# Mutating a minibinder against acyl carrier protein

The target is acyl carrier protein from Acidobacteriota.

Target sequence: MDNSPIADKIIEIFAKFKNADASTITRETTFEDLGFDSLDGLNLIFEIEEEFDISVPDDKAQEMRSVGEVIDGVIQLLAEKGHKE

Starting binder: SPLAENAISDAELREFERQLRKYPDIAARVEPLLMRYVRQIKKREPGASLEDVIRSGLKLIRPFADELFPKANQ

Computed backbone of the complex, before any changes:
């Protein structure tokens, strides 16, 4: 099963940040490809935390550098949240 | 509290504030990030001390902001 709704929402968030066309964003797209600096990356992580009501550990936030890493991380954190509940 | 244990120290805070005063364009980007962090943490932990929440947010944000300061001011 793919996680298209989660991935689609995350891609929309990336596209909104830089006014990029969402259709050009793939899992392989990096923060650097989009022209994100470190504060842009953190701001995006915070927006994702709010959107999905999750908490991204600080070390994970510091290590994520691509769209795919963000998608996979969010899916993992949501699964962990749902499992505890 | 985990927030207090991850809080920016007084010495770190003074240095970070000094850097932010020198680079107001970076400071203008840090402020809304801090506000966003504070709002989210107070939602999850309404009884948390505002000072502890602010200091933990600054501790988190500082290394990301440090990548943007000119190297000569490190």
């Amino acid at each position: 099963m793919d996680n298209s709704p989660i991935a689609d929402k995350i891609i929309e968030i990336f596209a909104k940040f830089k006014n990029a066309d969402a259709s050009t964003i793939t899992r392989e797209t990096t923060f650097e490809d989009l022209g994100f600096d470190s504060l842009d990356g953190l701001n995006l992580i915070f927006e994702i935390e709010e959107e999905f009501d999750i908490s991204v550990p600080d070390d994970k936030a510091q290590e994520m550098r691509s769209v795919g890493e963000v998608i996979d991380g969010v899916i993992q954190l949501l699964a962990e949240k749902g499992h505890k509940e | 509290s985990p927030l207090a244990e991850n809080a920016i120290s007084d010495a770190e805070l003074r240095e970070f504030e000094r850097q932010l005063r020198k680079y107001p364009d970076i400071a203008a980007r840090v402020e809304p990030l801090l506000m966003r962090y504070v709002r989210q943490i107070k939602k999850r932990e309404p009884g948390a001390s505002l000072e502890d929440v602010i200091r933990s947010g600054l501790k988190l944000i500082r290394p990301f902001a440090d990548e943007l300061f000119p190297k000569a001011n490190q």

All structures and outcomes here are computed predictions rather than measurements, and real binding may differ.

## P63→S/E67→P

P63→S/E67→P outperforms the starting binder in silico and becomes the template for further mutations. On binder helix 4, S63 hydrogen-bonds to target Q62, which the proline only grazed, while P67 keeps little of the glutamate's contact with target S38. The new bond may help, as may removing negative charge near an acidic target.

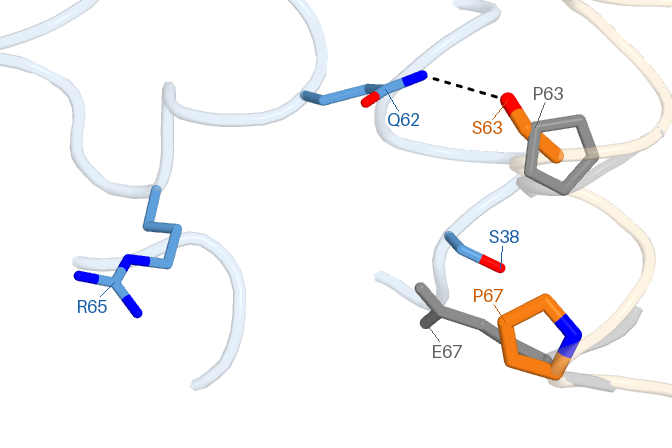
P63→S/E67→P beside target S38, Q62 and R65, with old side chains gray, new ones orange and target residues blue. Dashes in these pictures mark polar contacts in a single prediction; the discussion ignores those that don't recur across predictions.

## L33→S/R36→H

L33→S/R36→H underperforms the template. On helix 3, S33 trades packing against target N43 for a hydrogen bond. H36 hydrogen-bonds to target E50 but lacks the arginine's salt bridges to E47 and E50. Both still touch target F46, so the cost may lie in lost charge and nonpolar bulk.

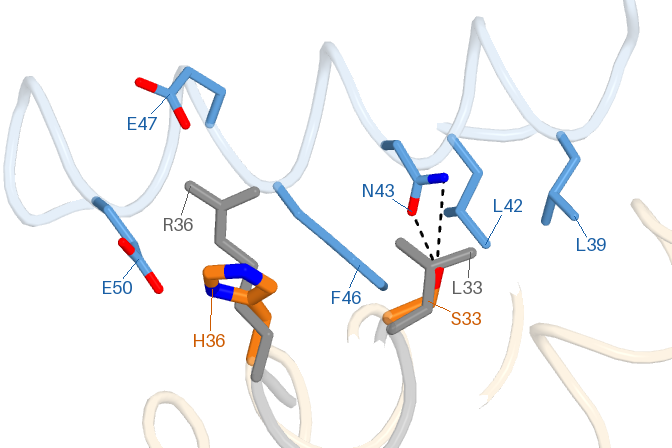
L33→S/R36→H with target N43, F46, E47 and E50.

## R36→G/F64→L

With R36→G/F64→L, the variant underperforms by a wide margin. Glycine gives up the bonds to target N43, E47 and E50 and scarcely reaches F46. On helix 4, L64 holds target S38 but loses L42, A61 and Q62. Either loss could explain the drop, and glycine may also loosen the helix.

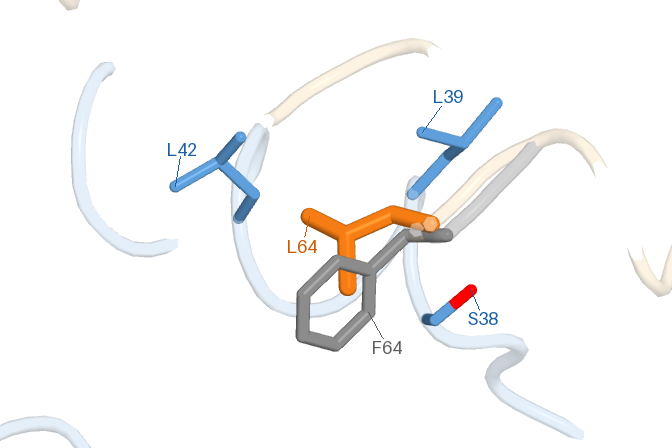
F64→L near target S38, L39 and L42, with the old binder laid onto the new pose.

## R29→S/A65→L

R29→S/A65→L falls far below the template in silico. The variant cannot be placed reliably, so its contacts are unknown. In the template, binder R29 on helix 3 forms salt bridges with target D37 and D40, and both it and binder A65 touch target L39. Serine cannot supply that charge, a plausible cause.

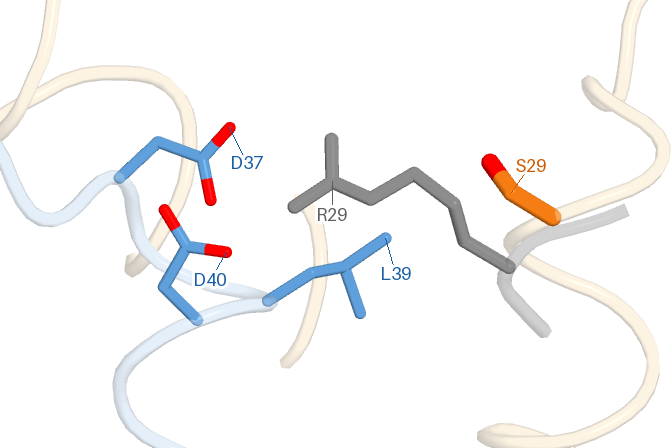
R29→S near target D37, L39 and D40, with the variant laid onto the earlier pose.

## R36→K/R44→Y

R36→K/R44→Y roughly matches the template, which stays unchanged. K36 preserves the contacts with target N43, F46 and E47, though not E50. Y44 keeps the arginine's bond to the target I54 backbone and adds bonds to D53. Lysine seems an adequate substitute, unless the tyrosine masks a loss.

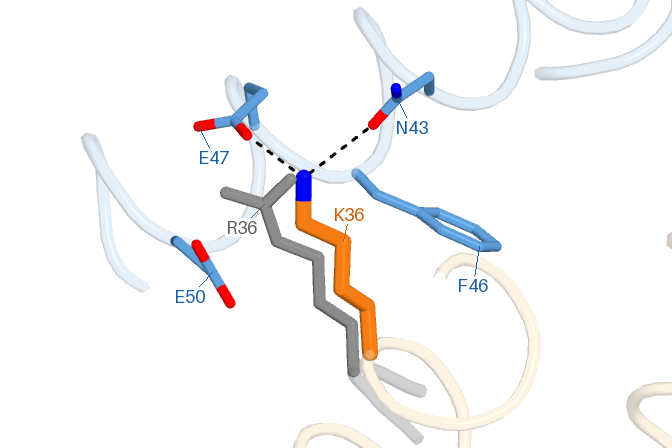
R36→K among target N43, F46, E47 and E50.

## Q40→R/P70→A

Q40→R/P70→A outperforms the template in silico, and both mutations carry forward. The glutamine only brushed target E49 and E50, whereas R40 rests against E49. Binder position 70 makes no lasting contact either way. Positive charge probably suits this acidic patch, although binder R39 loses its salt bridge to target E50.

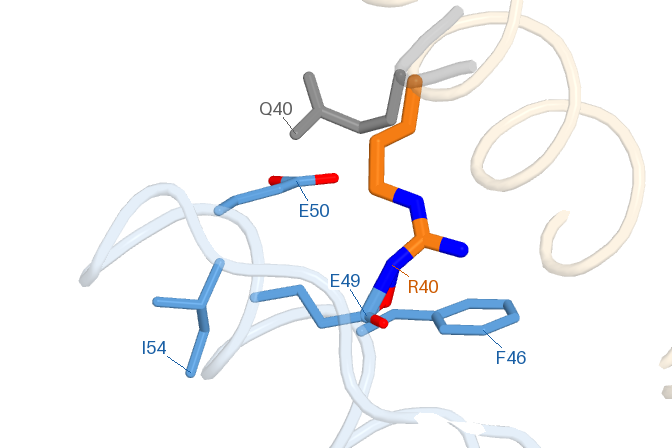
Q40→R with target F46, E49, E50 and I54.

## L33→N/R44→E

The L33→N/R44→E variant underperforms sharply. N33 bonds to the backbone of target N43 but gives up the leucine's packing on L39. Binder R44 pairs with target D53 in this template, and glutamate removes that salt bridge. Both the added polarity and the charge reversal could hurt.

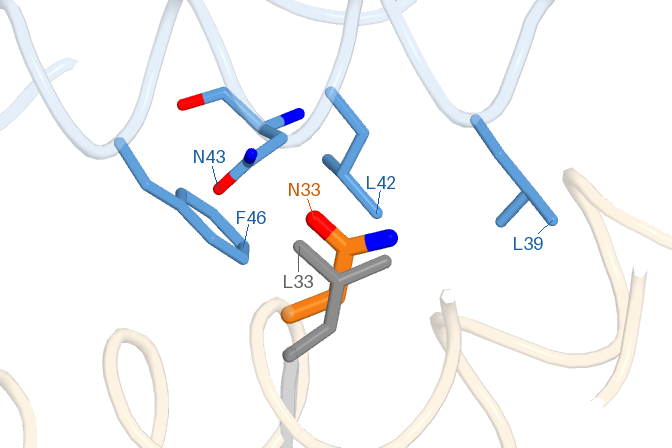
L33→N facing target L39, L42, N43 and F46.

## L33→Y/R39→N

In silico, L33→Y/R39→N trails the template by a long way. Y33 touches target L39 and N43 and bonds to the L39 backbone, but loses F46. Binder position 39 has no stable contact before or after, making a poorly fitting tyrosine the likelier cause.

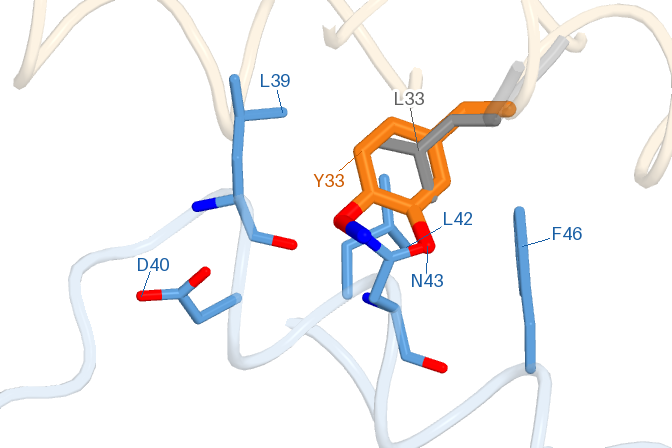
L33→Y beside target L39, N43 and F46.

## R29→A/L33→M

R29→A/L33→M underperforms heavily. No dependable pose emerges to compare with the template. Methionine keeps position 33 hydrophobic, while alanine cannot pair with target D37 and D40, so suspicion falls on the lost arginine without isolating it.

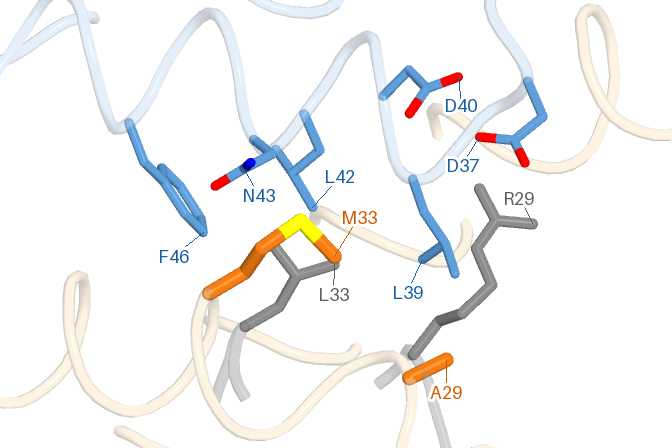
R29→A/L33→M with target D37, L39, D40 and F46.

## R29→Y/L33→H

A large computed drop follows R29→Y/L33→H. The binder's placement is again uncertain, leaving only chemistry as a guide. Tyrosine offers no positive charge to target D37 and D40, and histidine may be too polar to replace leucine against target L39 and F46.

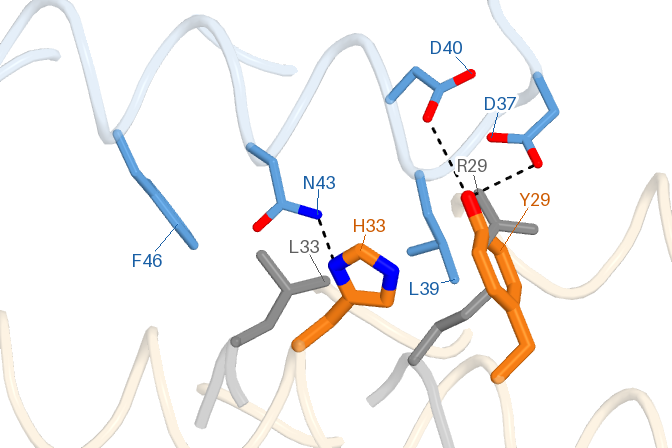
R29→Y/L33→H near target D37, L39, D40 and F46.

## R36→N/Y37→I

R36→N/Y37→I underperforms the template. Both positions still meet target F46, but N36 loses the bonds to N43, E47 and E50. Binder L60 and I61 also slip off target L42. A short, neutral residue appears ill suited to position 36, though the isoleucine may contribute.

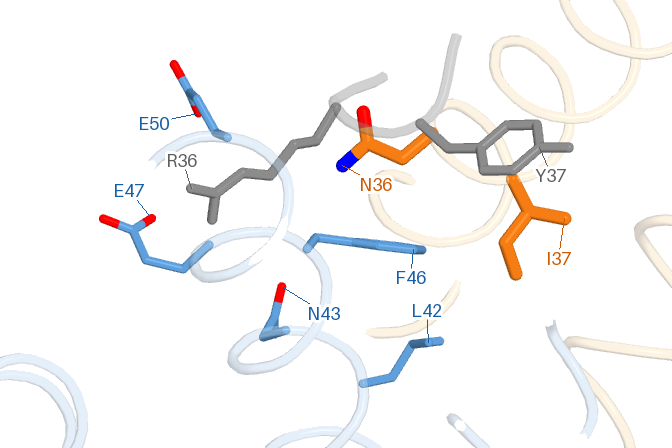
R36→N/Y37→I around target N43, F46, E47 and E50.

## F64→L/A65→V

The template far outperforms F64→L/A65→V in silico. L64 retains target S38 and L42 but misses A61 and Q62, which the ring reached. V65 touches target L39 as alanine did, while binder L60 loses target L42 and F46. Thinner hydrophobic packing is a likely explanation.

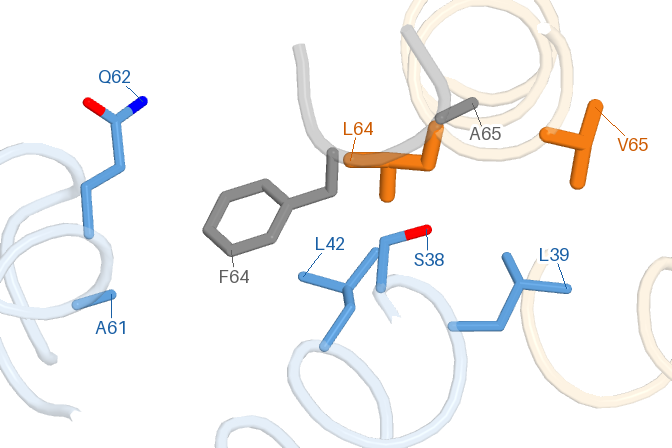
F64→L/A65→V with target S38, L39, L42, A61 and Q62.

## R29→M/F64→M

R29→M/F64→M underperforms severely. M29 still lies against target L39, without the salt bridges to D37 and D40. M64 keeps the phenylalanine's contacts apart from target A61. With so much packing preserved, the missing charge looks important, although losing the ring may matter too.

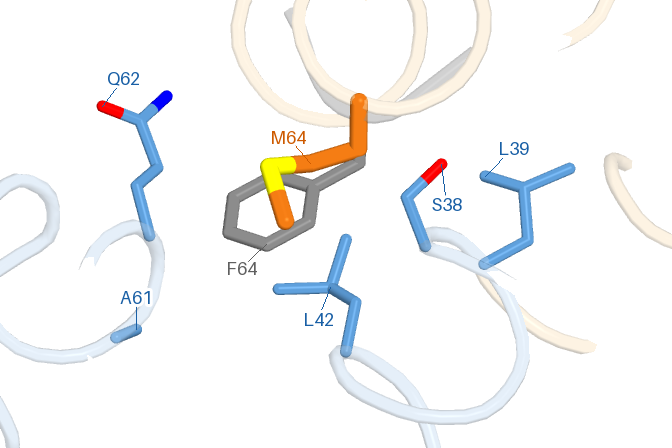
F64→M beside target S38, L42, A61 and Q62.

## S63→K/A65→L

With S63→K/A65→L, the binder underperforms in silico. K63 exchanges the hydrogen bond to target Q62 for packing there and a salt bridge with D58, and L65 keeps the alanine's contact with target L39. These contacts do not clearly explain the decline.

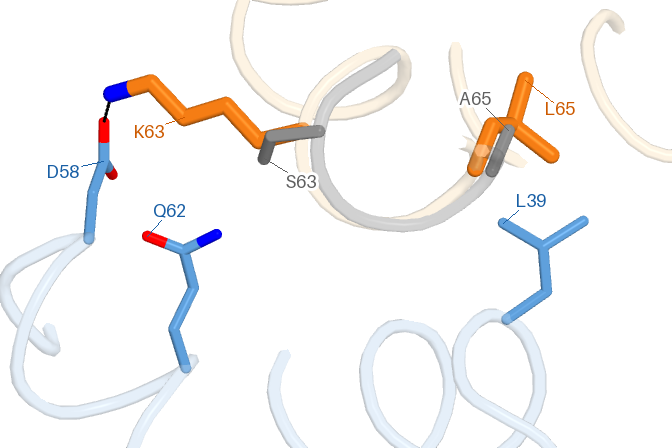
S63→K/A65→L near target L39, D58 and Q62.

## I61→F/L68→M

I61→F/L68→M greatly underperforms the template. On helix 4, F61 keeps target L42 and adds F46, while M68 meets target D37 and L39 as leucine did. Binder R36 loses its packing on target E50. Such modest changes hardly account for the result, though the ring may crowd the interface.

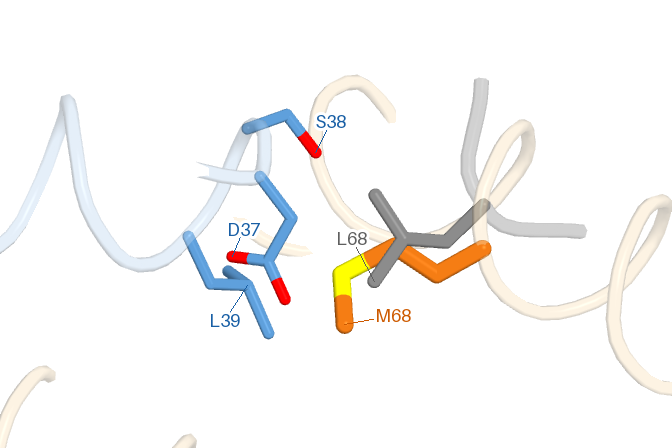
L68→M with target D37, S38 and L39.

## L33→S/I61→W

L33→S/I61→W lands far behind the template in silico. S33 hydrogen-bonds to target N43 but abandons the packing on L39, N43 and F46. W61 keeps target L42 and reaches F46 and N43, yet nearby binder residues lose contacts with target D58, A61 and Q62. The bulky tryptophan may displace helix 4.

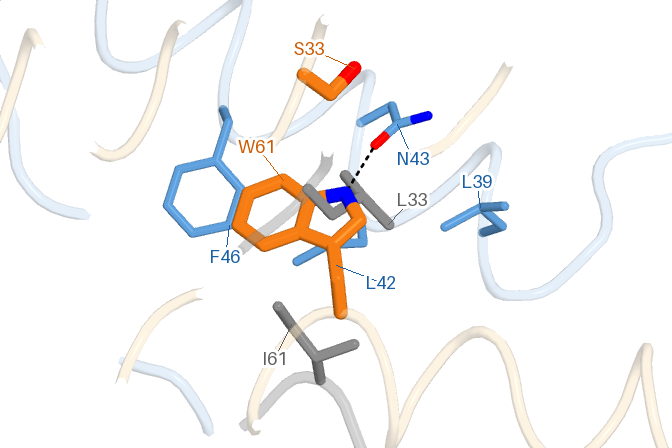
L33→S/I61→W among target L39, L42, N43 and F46.

## P32→A/L68→E

P32→A/L68→E outperforms the template in silico and replaces it. E68 keeps the leucine's packing on target D37 and L39 and adds a hydrogen bond to the S38 backbone, despite lying near the like charge of D37. Binder position 32 has no persistent contact, but replacing proline may steady helix 3, where L33 now reaches target L42. Either mutation could supply the gain.

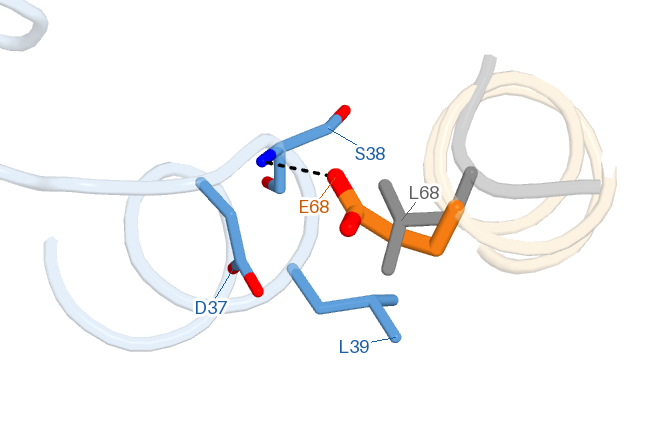
L68→E beside target D37, S38 and L39.

## R29→H/R44→Y

R29→H/R44→Y underperforms the new template. H29 touches target L39 but forms no salt bridges with D37 and D40, and Y44 swaps a hydrogen bond to target S55 for packing on D53. Since Y44 appeared earlier in a variant that held level, the mostly uncharged histidine is the likelier liability.

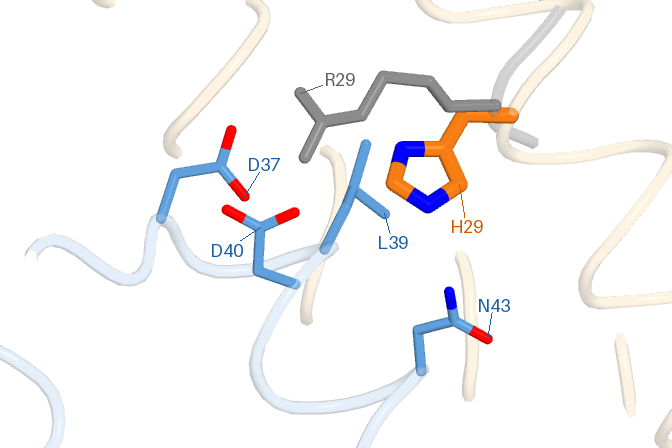
R29→H with target D37, L39, D40 and N43.

## The resulting design

The best design carries P32→A/Q40→R/P63→S/E67→P/L68→E/P70→A. It far outperforms the starting binder in silico, and its interface is predicted with confidence.

Final binder: SPLAENAISDAELREFERQLRKYPDIAARVEALLMRYVRRIKKREPGASLEDVIRSGLKLIRSFADPEFAKANQ

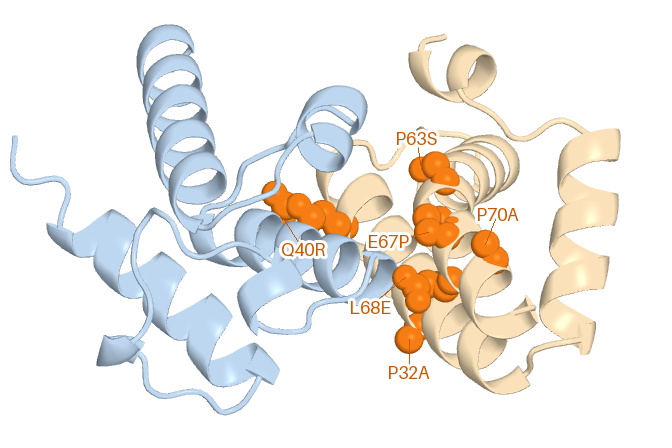
The final complex, with the target pale blue, the binder pale orange and side chains that differ from the start as orange spheres.

## What the predictions favor

Because the mutations come in pairs, preferences at single positions are inferences. Along binder helix 3, the predictions favor long, positive side chains facing the target's acids. R29 pairs with target D37 and D40, and every variant replacing it underperforms. R36 pairs with target E47 and E50, with lysine a possible substitute. In the final complex, R40 forms a salt bridge with target D53 and bonds to the backbone of E49 and I54.

Target L39, L42 and F46 appear to want closely fitted hydrophobic partners, supplied by binder L33, Y37, L60, I61 and F64. At the edge of this patch, the favored design uses hydrogen bonds, from binder S63 to target Q62 and from binder E68 to the target S38 backbone.

On the binder, the predictions argue against neutral residues at 29 or 36, polar or aromatic replacements for L33, aromatic bulk at 61, losing the ring at 64 and enlarging A65. Added contacts alone do not signal a better design, especially when they come at the expense of the central salt bridges or packing.